Tuning a nanobody against translation initiation factor IF-1

The surface this nanobody covers is a patch of strands and neighbouring loops on translation initiation factor IF-1 from Actinomycetota. Exposed valines lie among glutamates, aspartates and arginines, so it offers both greasy and charged footholds.

The target sequence: MSEKEQKIEVDGEVVESYKSGMYRIVLDNGHEALGYTAGKMRRYRIKILIGDRIKLELSPYDLTRGRIVYRYRESDGNVAQPPV

The starting nanobody: QVQLVESGGALVQPGGSLRLSCAASGFTLRLGVTRWYRQAPGKEREWVAGMFSRSGLTSYEDSVKGRFTISRDDARNTVYLQMNSLKPEDTAVYYCNVVSRDDYWGQGTQVTVSS

Co-folded model of the target and the binder:
Amino acid sequence: MSEKEQKIEVDGEVVESYKSGMYRIVLDNGHEALGYTAGKMRRYRIKILIGDRIKLELSPYDLTRGRIVYRYRESDGNVAQPPV
Amino acid sequence: QVQLVESGGALVQPGGSLRLSCAASGFTLRLGVTRWYRQAPGKEREWVAGMFSRSGLTSYEDSVKGRFTISRDDARNTVYLQMNSLKPEDTAVYYCNVVSRDDYWGQGTQVTVSS
Repeated sequence: MSEKEQKIEVDGEVVESYKSGMYRIVLDNGHEALGYTAGKMRRYRIKILIGDRIKLELSPYDLTRGRIVYRYRESDGNVAQPPV
Repeated sequence: QVQLVESGGALVQPGGSLRLSCAASGFTLRLGVTRWYRQAPGKEREWVAGMFSRSGLTSYEDSVKGRFTISRDDARNTVYLQMNSLKPEDTAVYYCNVVSRDDYWGQGTQVTVSS
């Protein structure tokens, strides 16, 4: 039986793109974090651009780092961005 | 090259309202994340409100929700903070901040809520 640690998911906006797929993200709670793509996003070659809204899965060991697990499209509007 | 200029800070009575402005030059506000911070005497600077670039979605620190509203006028390249139901604990220097590739800060505007 395997258990996963509770994941902390937070939405944010990409404000800077670094080489190697790292990104600077301003989170909806006002904090900043570094994000990276992995898994499905890398396999599907999903591009992350400055200004994109994304969902970040934060590391339980370092709340300033996380995995980008979703890129919101313009058609998503406010569906995935409730007010905090 | 980039300049943020806050204005609108004043002395106001408890329960009153105030609108702060942050005019930007050398940078298009819609292209970055705009935030308001405040710093009261003897306290650390704290985040108050934010507005995201493309979506325009807003977020607020818990103590100001329902009282403060951040907004942006893209034509004037200016972001605002409407502050209602002001309390003495809102007394602080308020700073405009824009995050993009670089961080930009204004010099601040003093808000004083006197009992």

Every structure and every verdict on binding here comes from computation, not experiment. Residues are numbered sequentially along each chain, without an antibody numbering scheme.

In the starting model, the binder's Val33 and Val99 meet the target's Val15, while its Arg35, Arg54 and Asp103 form salt bridges with the target's Glu32, Asp52 and Arg24, respectively. Each step mutates the running best, initially this design, and is compared with it. Mutations are always in the binder, mostly in its binding loops, CDR1, CDR2 and CDR3.

Problem: What happens with threonine in place of Ser55, in CDR2?

Solution: The modelled interface deteriorates. Ser55 only grazes the target's Arg53, yet with threonine the binder cannot be placed reliably. The branched side chain may suit the loop poorly, but so faint a contact explains little.

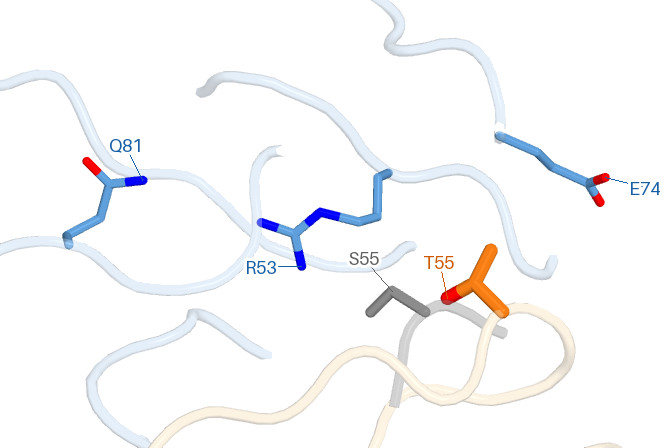
Threonine in place of Ser55 near the target's Arg53, Glu74 and Gln81, with the old side chain gray, the new one orange and target residues blue. These views use one predicted model apiece and draw its polar contacts as dashes; a bond that most other predictions lack is treated as absent in the text.

Problem: How does the binder fare with aspartate in place of Ser53, in CDR2?

Solution: This mutation is expected to hurt. Ser53 hydrogen-bonds to the target's Glu13 through both backbone and side chain, and the variant's position is uncertain. Aspartate probably fits badly because it replaces a hydrogen-bond donor with a negative charge beside another acid.

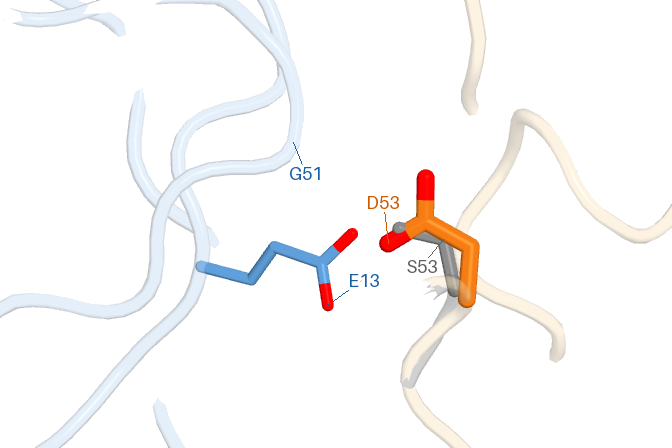
Aspartate in place of Ser53, laid onto the earlier pose, with the target's Glu13 and Gly51.

Problem: What about glutamine in place of Ser55 in CDR2, together with leucine in place of Asp103 in CDR3?

Solution: The modelled interface deteriorates, and no dependable binding mode emerges. Leucine cannot reproduce Asp103's salt bridge to the target's Arg24, and glutamine adds bulk where serine skims the target's Arg53. Either could be responsible.

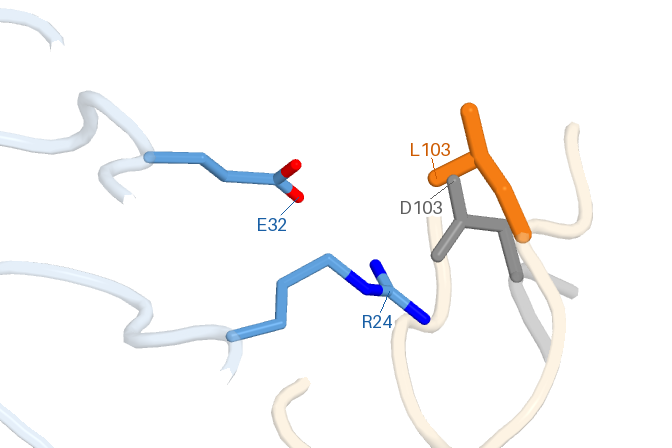
Leucine in place of Asp103, with the target's Arg24 and Glu32.

Problem: What comes of alanine in place of Phe52 and histidine in place of Leu57, both in CDR2?

Solution: The modelled interface improves greatly, and this becomes the running best. Phe52 lies against the target's Glu13, Val26, Leu27 and Asp28, whereas alanine just brushes Glu13 and Arg53. Position 57 trades the target's Asn78 for its Arg53.

Elsewhere, the binder's Tyr37 gains a hydrogen bond to the backbone of the target's Gly30, and its Trp47 and Ser59 settle against the target's Asp28. The binder's Val33 loses the target's Val15 and Val26. Removing a bulky ring may let the binder reseat, and histidine may suit the charged surroundings better than leucine, but neither mutation is tested alone.

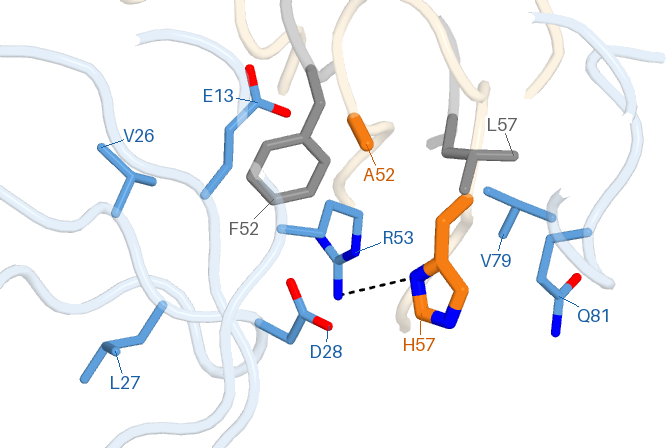
Alanine in place of Phe52 and histidine in place of Leu57, with target residues including Glu13, Val26, Asp28 and Arg53.

Problem: Does histidine in place of Asp103, in CDR3, make a difference?

Solution: The modelled interface holds about level, so the running best stays. Aspartate pairs with the target's Arg24 but sits close to its like-charged Glu32. Histidine gives up the salt bridge and hydrogen-bonds to Glu32, plausibly an even trade.

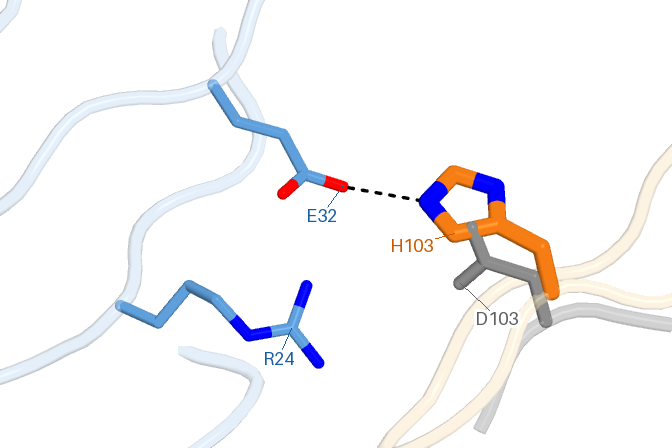
Histidine in place of Asp103, with the target's Arg24 and Glu32.

Problem: What follows from arginine in place of Ser53 and tyrosine in place of Ser59, both in CDR2?

Solution: The pair is expected to hurt badly. Ser53 bonds to the target's Glu13 and Ser59 rests against its Asp28, while the variant has no trustworthy placement. Crowding by either large newcomer is a possible cause.

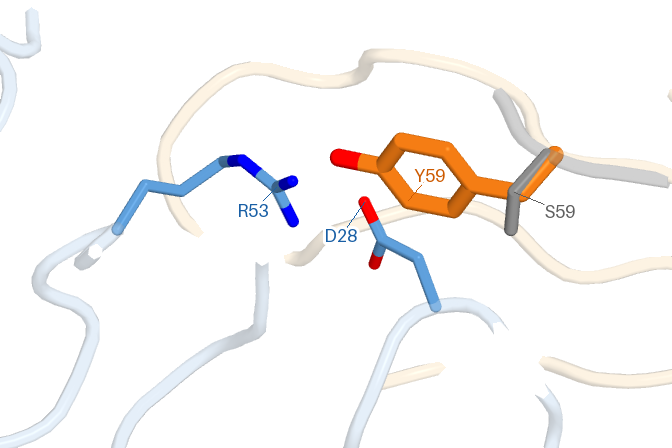
Tyrosine in place of Ser59, laid onto the earlier pose, with the target's Asp28 and Arg53.

Problem: And arginine in place of Ser53 in CDR2, with lysine in place of Arg101 in CDR3?

Solution: The modelled interface deteriorates sharply, leaving the binder's position unresolved. In the running best, Arg101's backbone hydrogen-bonds to the target's Arg24. Arginine at 53 might seem a natural partner for the target's Glu13, but it appears in both this step and the previous one, suggesting that fit matters more than charge there.

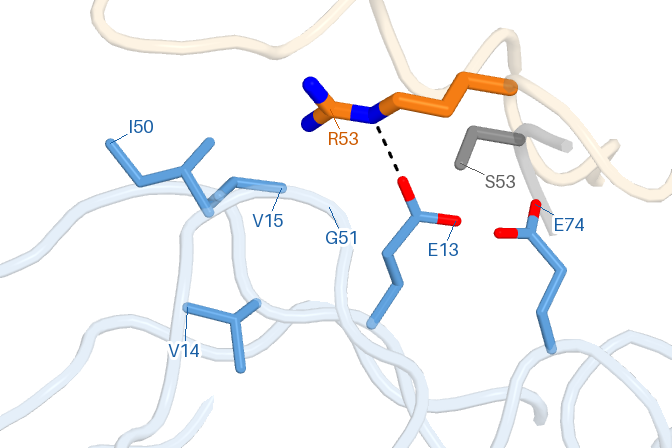
Arginine in place of Ser53, with target residues including Glu13, Val15, Ile50 and Gly51.

Problem: What is the effect of serine in place of Arg35, in CDR1?

Solution: The mutation is expected to hurt a great deal. Arg35 lies along the target's Val26 and hydrogen-bonds to the backbone of its Gly30. Serine is probably too short to do either, and the model no longer places the binder with confidence.

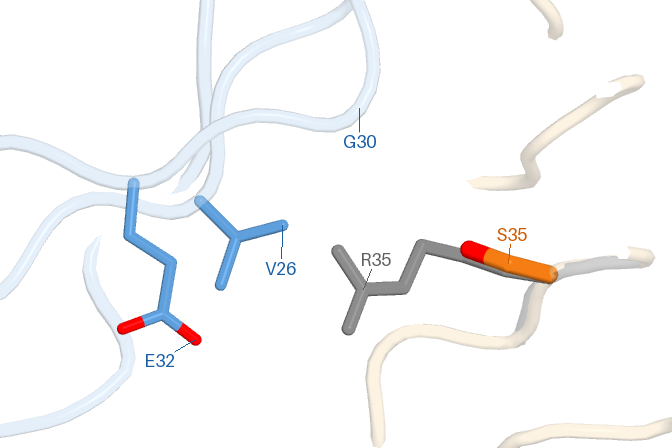
Serine in place of Arg35, laid onto the earlier pose, with the target's Val26, Gly30 and Glu32.

Problem: How about glycine in place of Arg54 in CDR2, plus glutamine in place of Arg101 in CDR3?

Solution: The modelled interface deteriorates severely, with no reliable arrangement of the chains. Arg54 has no stable contact at this stage, and Arg101 meets the target's Arg24 through its backbone, so the contacts explain little. Losing positive charge near an acidic surface may contribute.

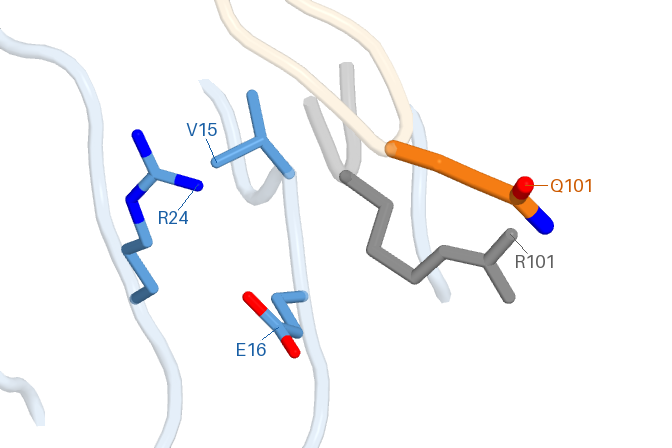
Glutamine in place of Arg101, laid onto the earlier pose, with the target's Val15, Glu16 and Arg24.

Problem: What do aspartate in place of Arg101 and tyrosine in place of Asp103 do in CDR3?

Solution: Together they are expected to hurt. Position 101 keeps its backbone bond to the target's Arg24, and Tyr103 replaces a salt bridge with hydrogen bonds and packing against the target's Arg24 and Glu32. Those contacts look reasonable, so the cost may come from putting an acid near the target's Glu16.

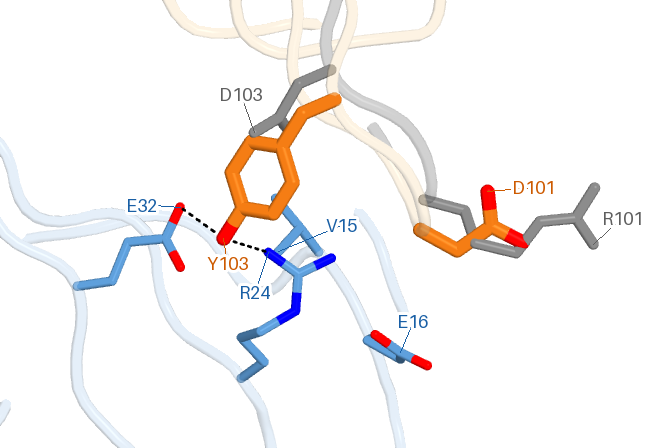
Tyrosine in place of Asp103 and aspartate in place of Arg101, with the target's Val15, Glu16, Arg24 and Glu32.

Problem: Where do phenylalanine in place of Ser53 in CDR2 and lysine in place of Arg101 in CDR3 lead?

Solution: The modelled interface deteriorates. Phe53 loses serine's bonds to the target's Glu13 and finds no lasting partner. Lys101 drops the backbone bond to the target's Arg24 and only brushes its Val15 and Glu16. New packing by the binder's Val33 and Ala52, against the target's Val26 and Glu13 respectively, apparently cannot compensate.

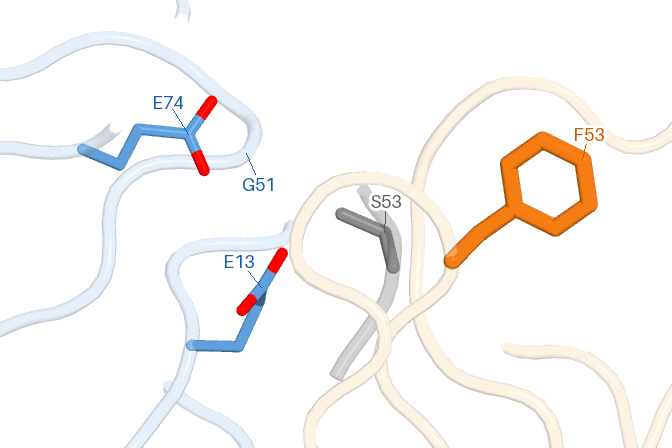
Phenylalanine in place of Ser53, with the target's Glu13, Gly51 and Glu74.

Problem: What results from threonine in place of Ser100 and tyrosine in place of Asp103, both in CDR3?

Solution: The modelled interface is essentially unchanged, and neither mutation is kept. Thr100 retains serine's backbone bond to the target's Arg24, Tyr103 again hydrogen-bonds to the target's Arg24 and Glu32, and the binder's Arg101 gains a salt bridge to the target's Glu16. Since tyrosine is tolerated here, Asp101 looks the likelier culprit in the earlier pairing.

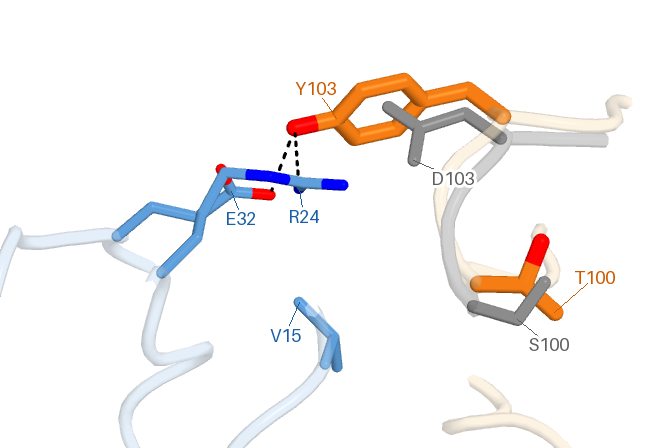
Tyrosine in place of Asp103 and threonine in place of Ser100, with the target's Val15, Arg24 and Glu32.

Problem: What about lysine in place of Arg30 in CDR1, alongside asparagine in place of Ser59 in CDR2?

Solution: These are expected to hurt. Neither residue at binder position 30 holds on to the target, and Asn59 rests against the target's Asp28 as serine does. The contacts do not account for the decline.

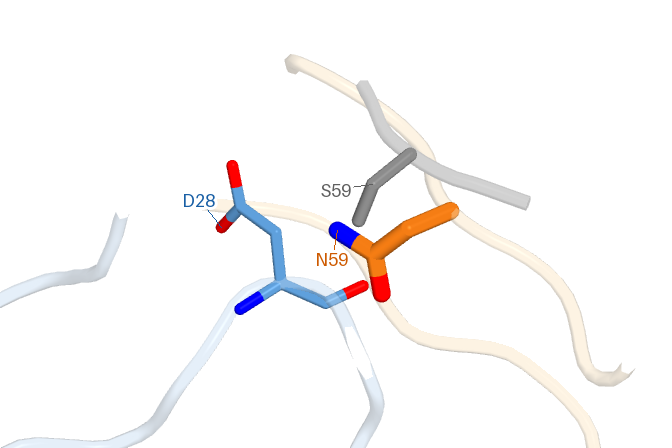
Asparagine in place of Ser59, with the target's Asp28.

Problem: How does tyrosine in place of Ser100, in CDR3, play out?

Solution: The modelled interface improves, giving a new running best. Serine's backbone bond to the target's Arg24 gives way to tyrosine lying against the target's Ile50, a hydrophobic side chain well suited to an aromatic ring. The binder's Val33 regains the target's Val15, and its Arg101 forms a backbone-to-backbone hydrogen bond with that valine.

These gains seem to outweigh the costs. The binder's Tyr37, Trp47 and Val99 lose the target's Gly30, Asp28 and Val26, respectively, and its Arg35 comes near the target's like-charged Arg24.

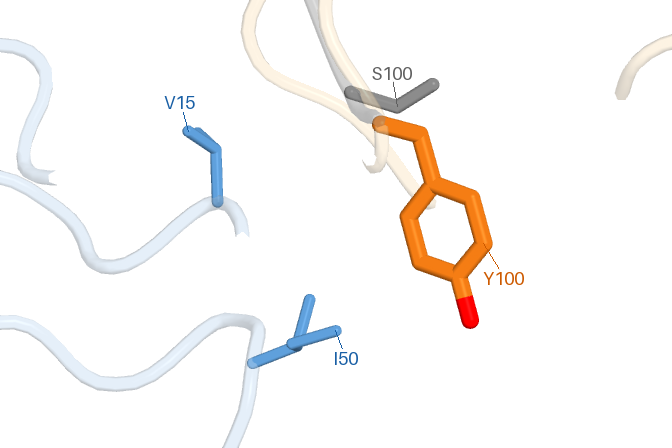
Tyrosine in place of Ser100, with the target's Val15 and Ile50.

Problem: What happens with glutamine in place of Arg54 in CDR2 and aspartate in place of Arg101 in CDR3?

Solution: A large deterioration of the modelled interface follows, and the binder's placement becomes doubtful. Arg54 only skims the target's Ile50 and Gly51. Arg101, however, now bonds through its backbone to the target's Val15 and Arg24, leans on Ile50 and forms a salt bridge with Glu16. Aspartate would turn that attraction into repulsion, though Gln54 may share the blame.

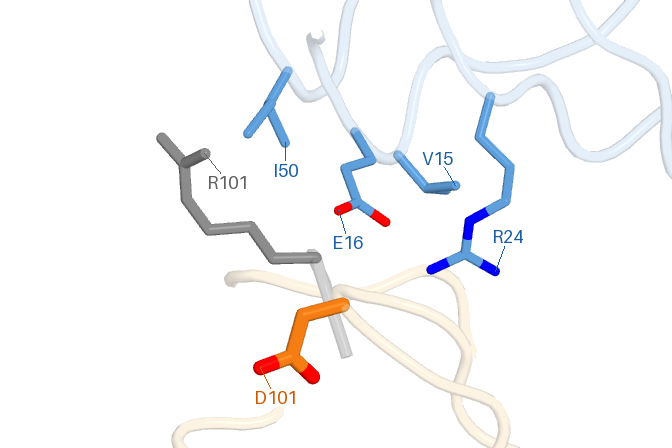
Aspartate in place of Arg101, with the target's Val15, Glu16, Arg24 and Ile50.

Problem: Does asparagine in place of Asp102, in CDR3, change the picture?

Solution: It is expected to make little difference, and the running best stands. Aspartate has only a glancing contact with the target's Arg24 and asparagine has no persistent one, so this acid appears dispensable.

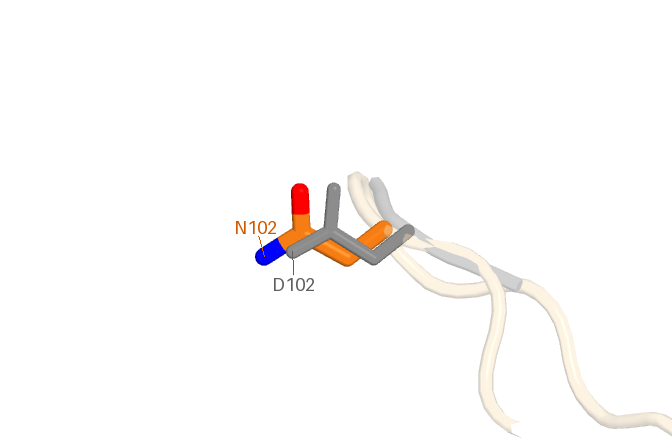
Asparagine in place of Asp102, with no target residue close enough to be drawn.

Problem: What does tryptophan in place of Arg54 do in CDR2?

Solution: The modelled interface deteriorates markedly. Arginine's light contact with the target's Ile50 and Gly51 disappears, and tryptophan finds no replacement. The binder's Val99 regains the target's Val26 and its Arg35 moves away from the target's Arg24, but its Arg101 loses the salt bridge to the target's Glu16. Arg54 may matter through its charge or the seating of the binder, more than its own contacts suggest.

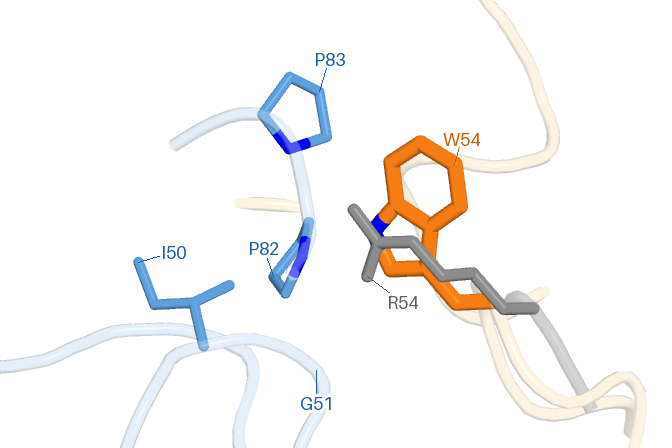
Tryptophan in place of Arg54, with the target's Ile50, Gly51, Pro82 and Pro83.

Problem: What comes of arginine in place of Gly56 in CDR2 and lysine in place of Asp102 in CDR3?

Solution: The pair is expected to help and joins the running best. Position 56 has no stable contact before or after, and Lys102 grazes the target's Arg24 much as aspartate does. The gain appears at the binder's Arg54, which recovers its salt bridge to the target's Asp52. Extra positive charge may suit this acid-rich surface, but neither mutation can be credited alone.

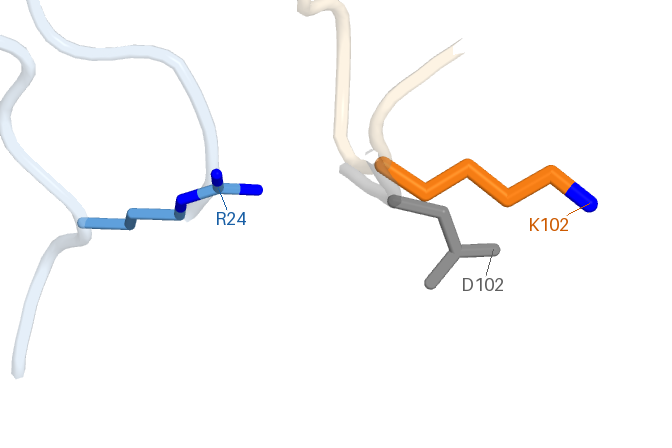
Lysine in place of Asp102, with the target's Arg24.

Problem: How does the design fare with phenylalanine in place of Leu31 in CDR1 and aspartate in place of Ser59 in CDR2?

Solution: The modelled interface deteriorates steeply. Neither residue at position 31 engages the target consistently. Asp59 keeps serine's contact with the target's Asp28, which puts two acids together, and the binder's Arg101 loses its backbone bond to the target's Arg24. Repulsion is a plausible cause, though the mutations are not separated.

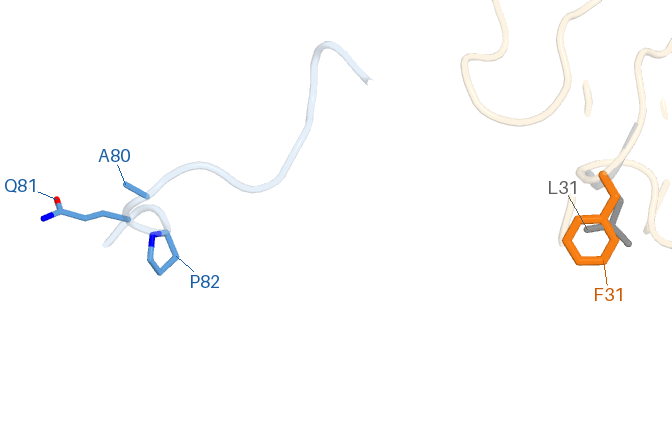
Phenylalanine in place of Leu31, with the target's Ala80, Gln81 and Pro82.

The best design overall carries Ala52, Arg56, His57, Tyr100 and Lys102. Its modelled interface is much improved over the start, although the prediction is only moderately confident.

Its sequence: QVQLVESGGALVQPGGSLRLSCAASGFTLRLGVTRWYRQAPGKEREWVAGMASRSRHTSYEDSVKGRFTISRDDARNTVYLQMNSLKPEDTAVYYCNVVYRKDYWGQGTQVTVSS

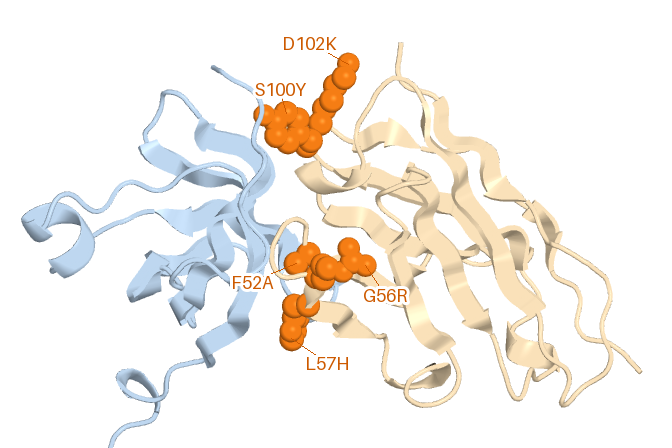
The whole final complex, with the target pale blue, the binder pale orange and the side chains that differ from the start as orange spheres.

So what does this target want? The predictions favor a small hydrogen-bonding serine at binder position 53, facing the target's Glu13, and arginines at 35, 54 and 101, which in the final model pair with the target's Glu32, Asp52 and Glu16. Hydrophobic contact comes from the binder's Val33 and Val99 against the target's Val15, its framework Trp47 against the target's Asn29 and Gly30, and its aromatic Tyr100 against the target's Ile50 and Pro82.

The predictions also favor a small residue at binder position 52 combined with histidine at 57, which ends up hydrogen-bonded to the target's Asp28 and resting against its Arg53. Positive charges at binder positions 56 and 102 are likewise favored as a pair, while 103 tolerates aspartate, histidine or, in one pairing, tyrosine.

They argue against an acid at binder position 53, a short side chain at 35, tryptophan at 54 and threonine at 55. More tentatively, since the evidence comes from paired mutations, they discourage bulk at 53 and any replacement of Ser59 or Arg101, especially one that sets an acid beside the target's own.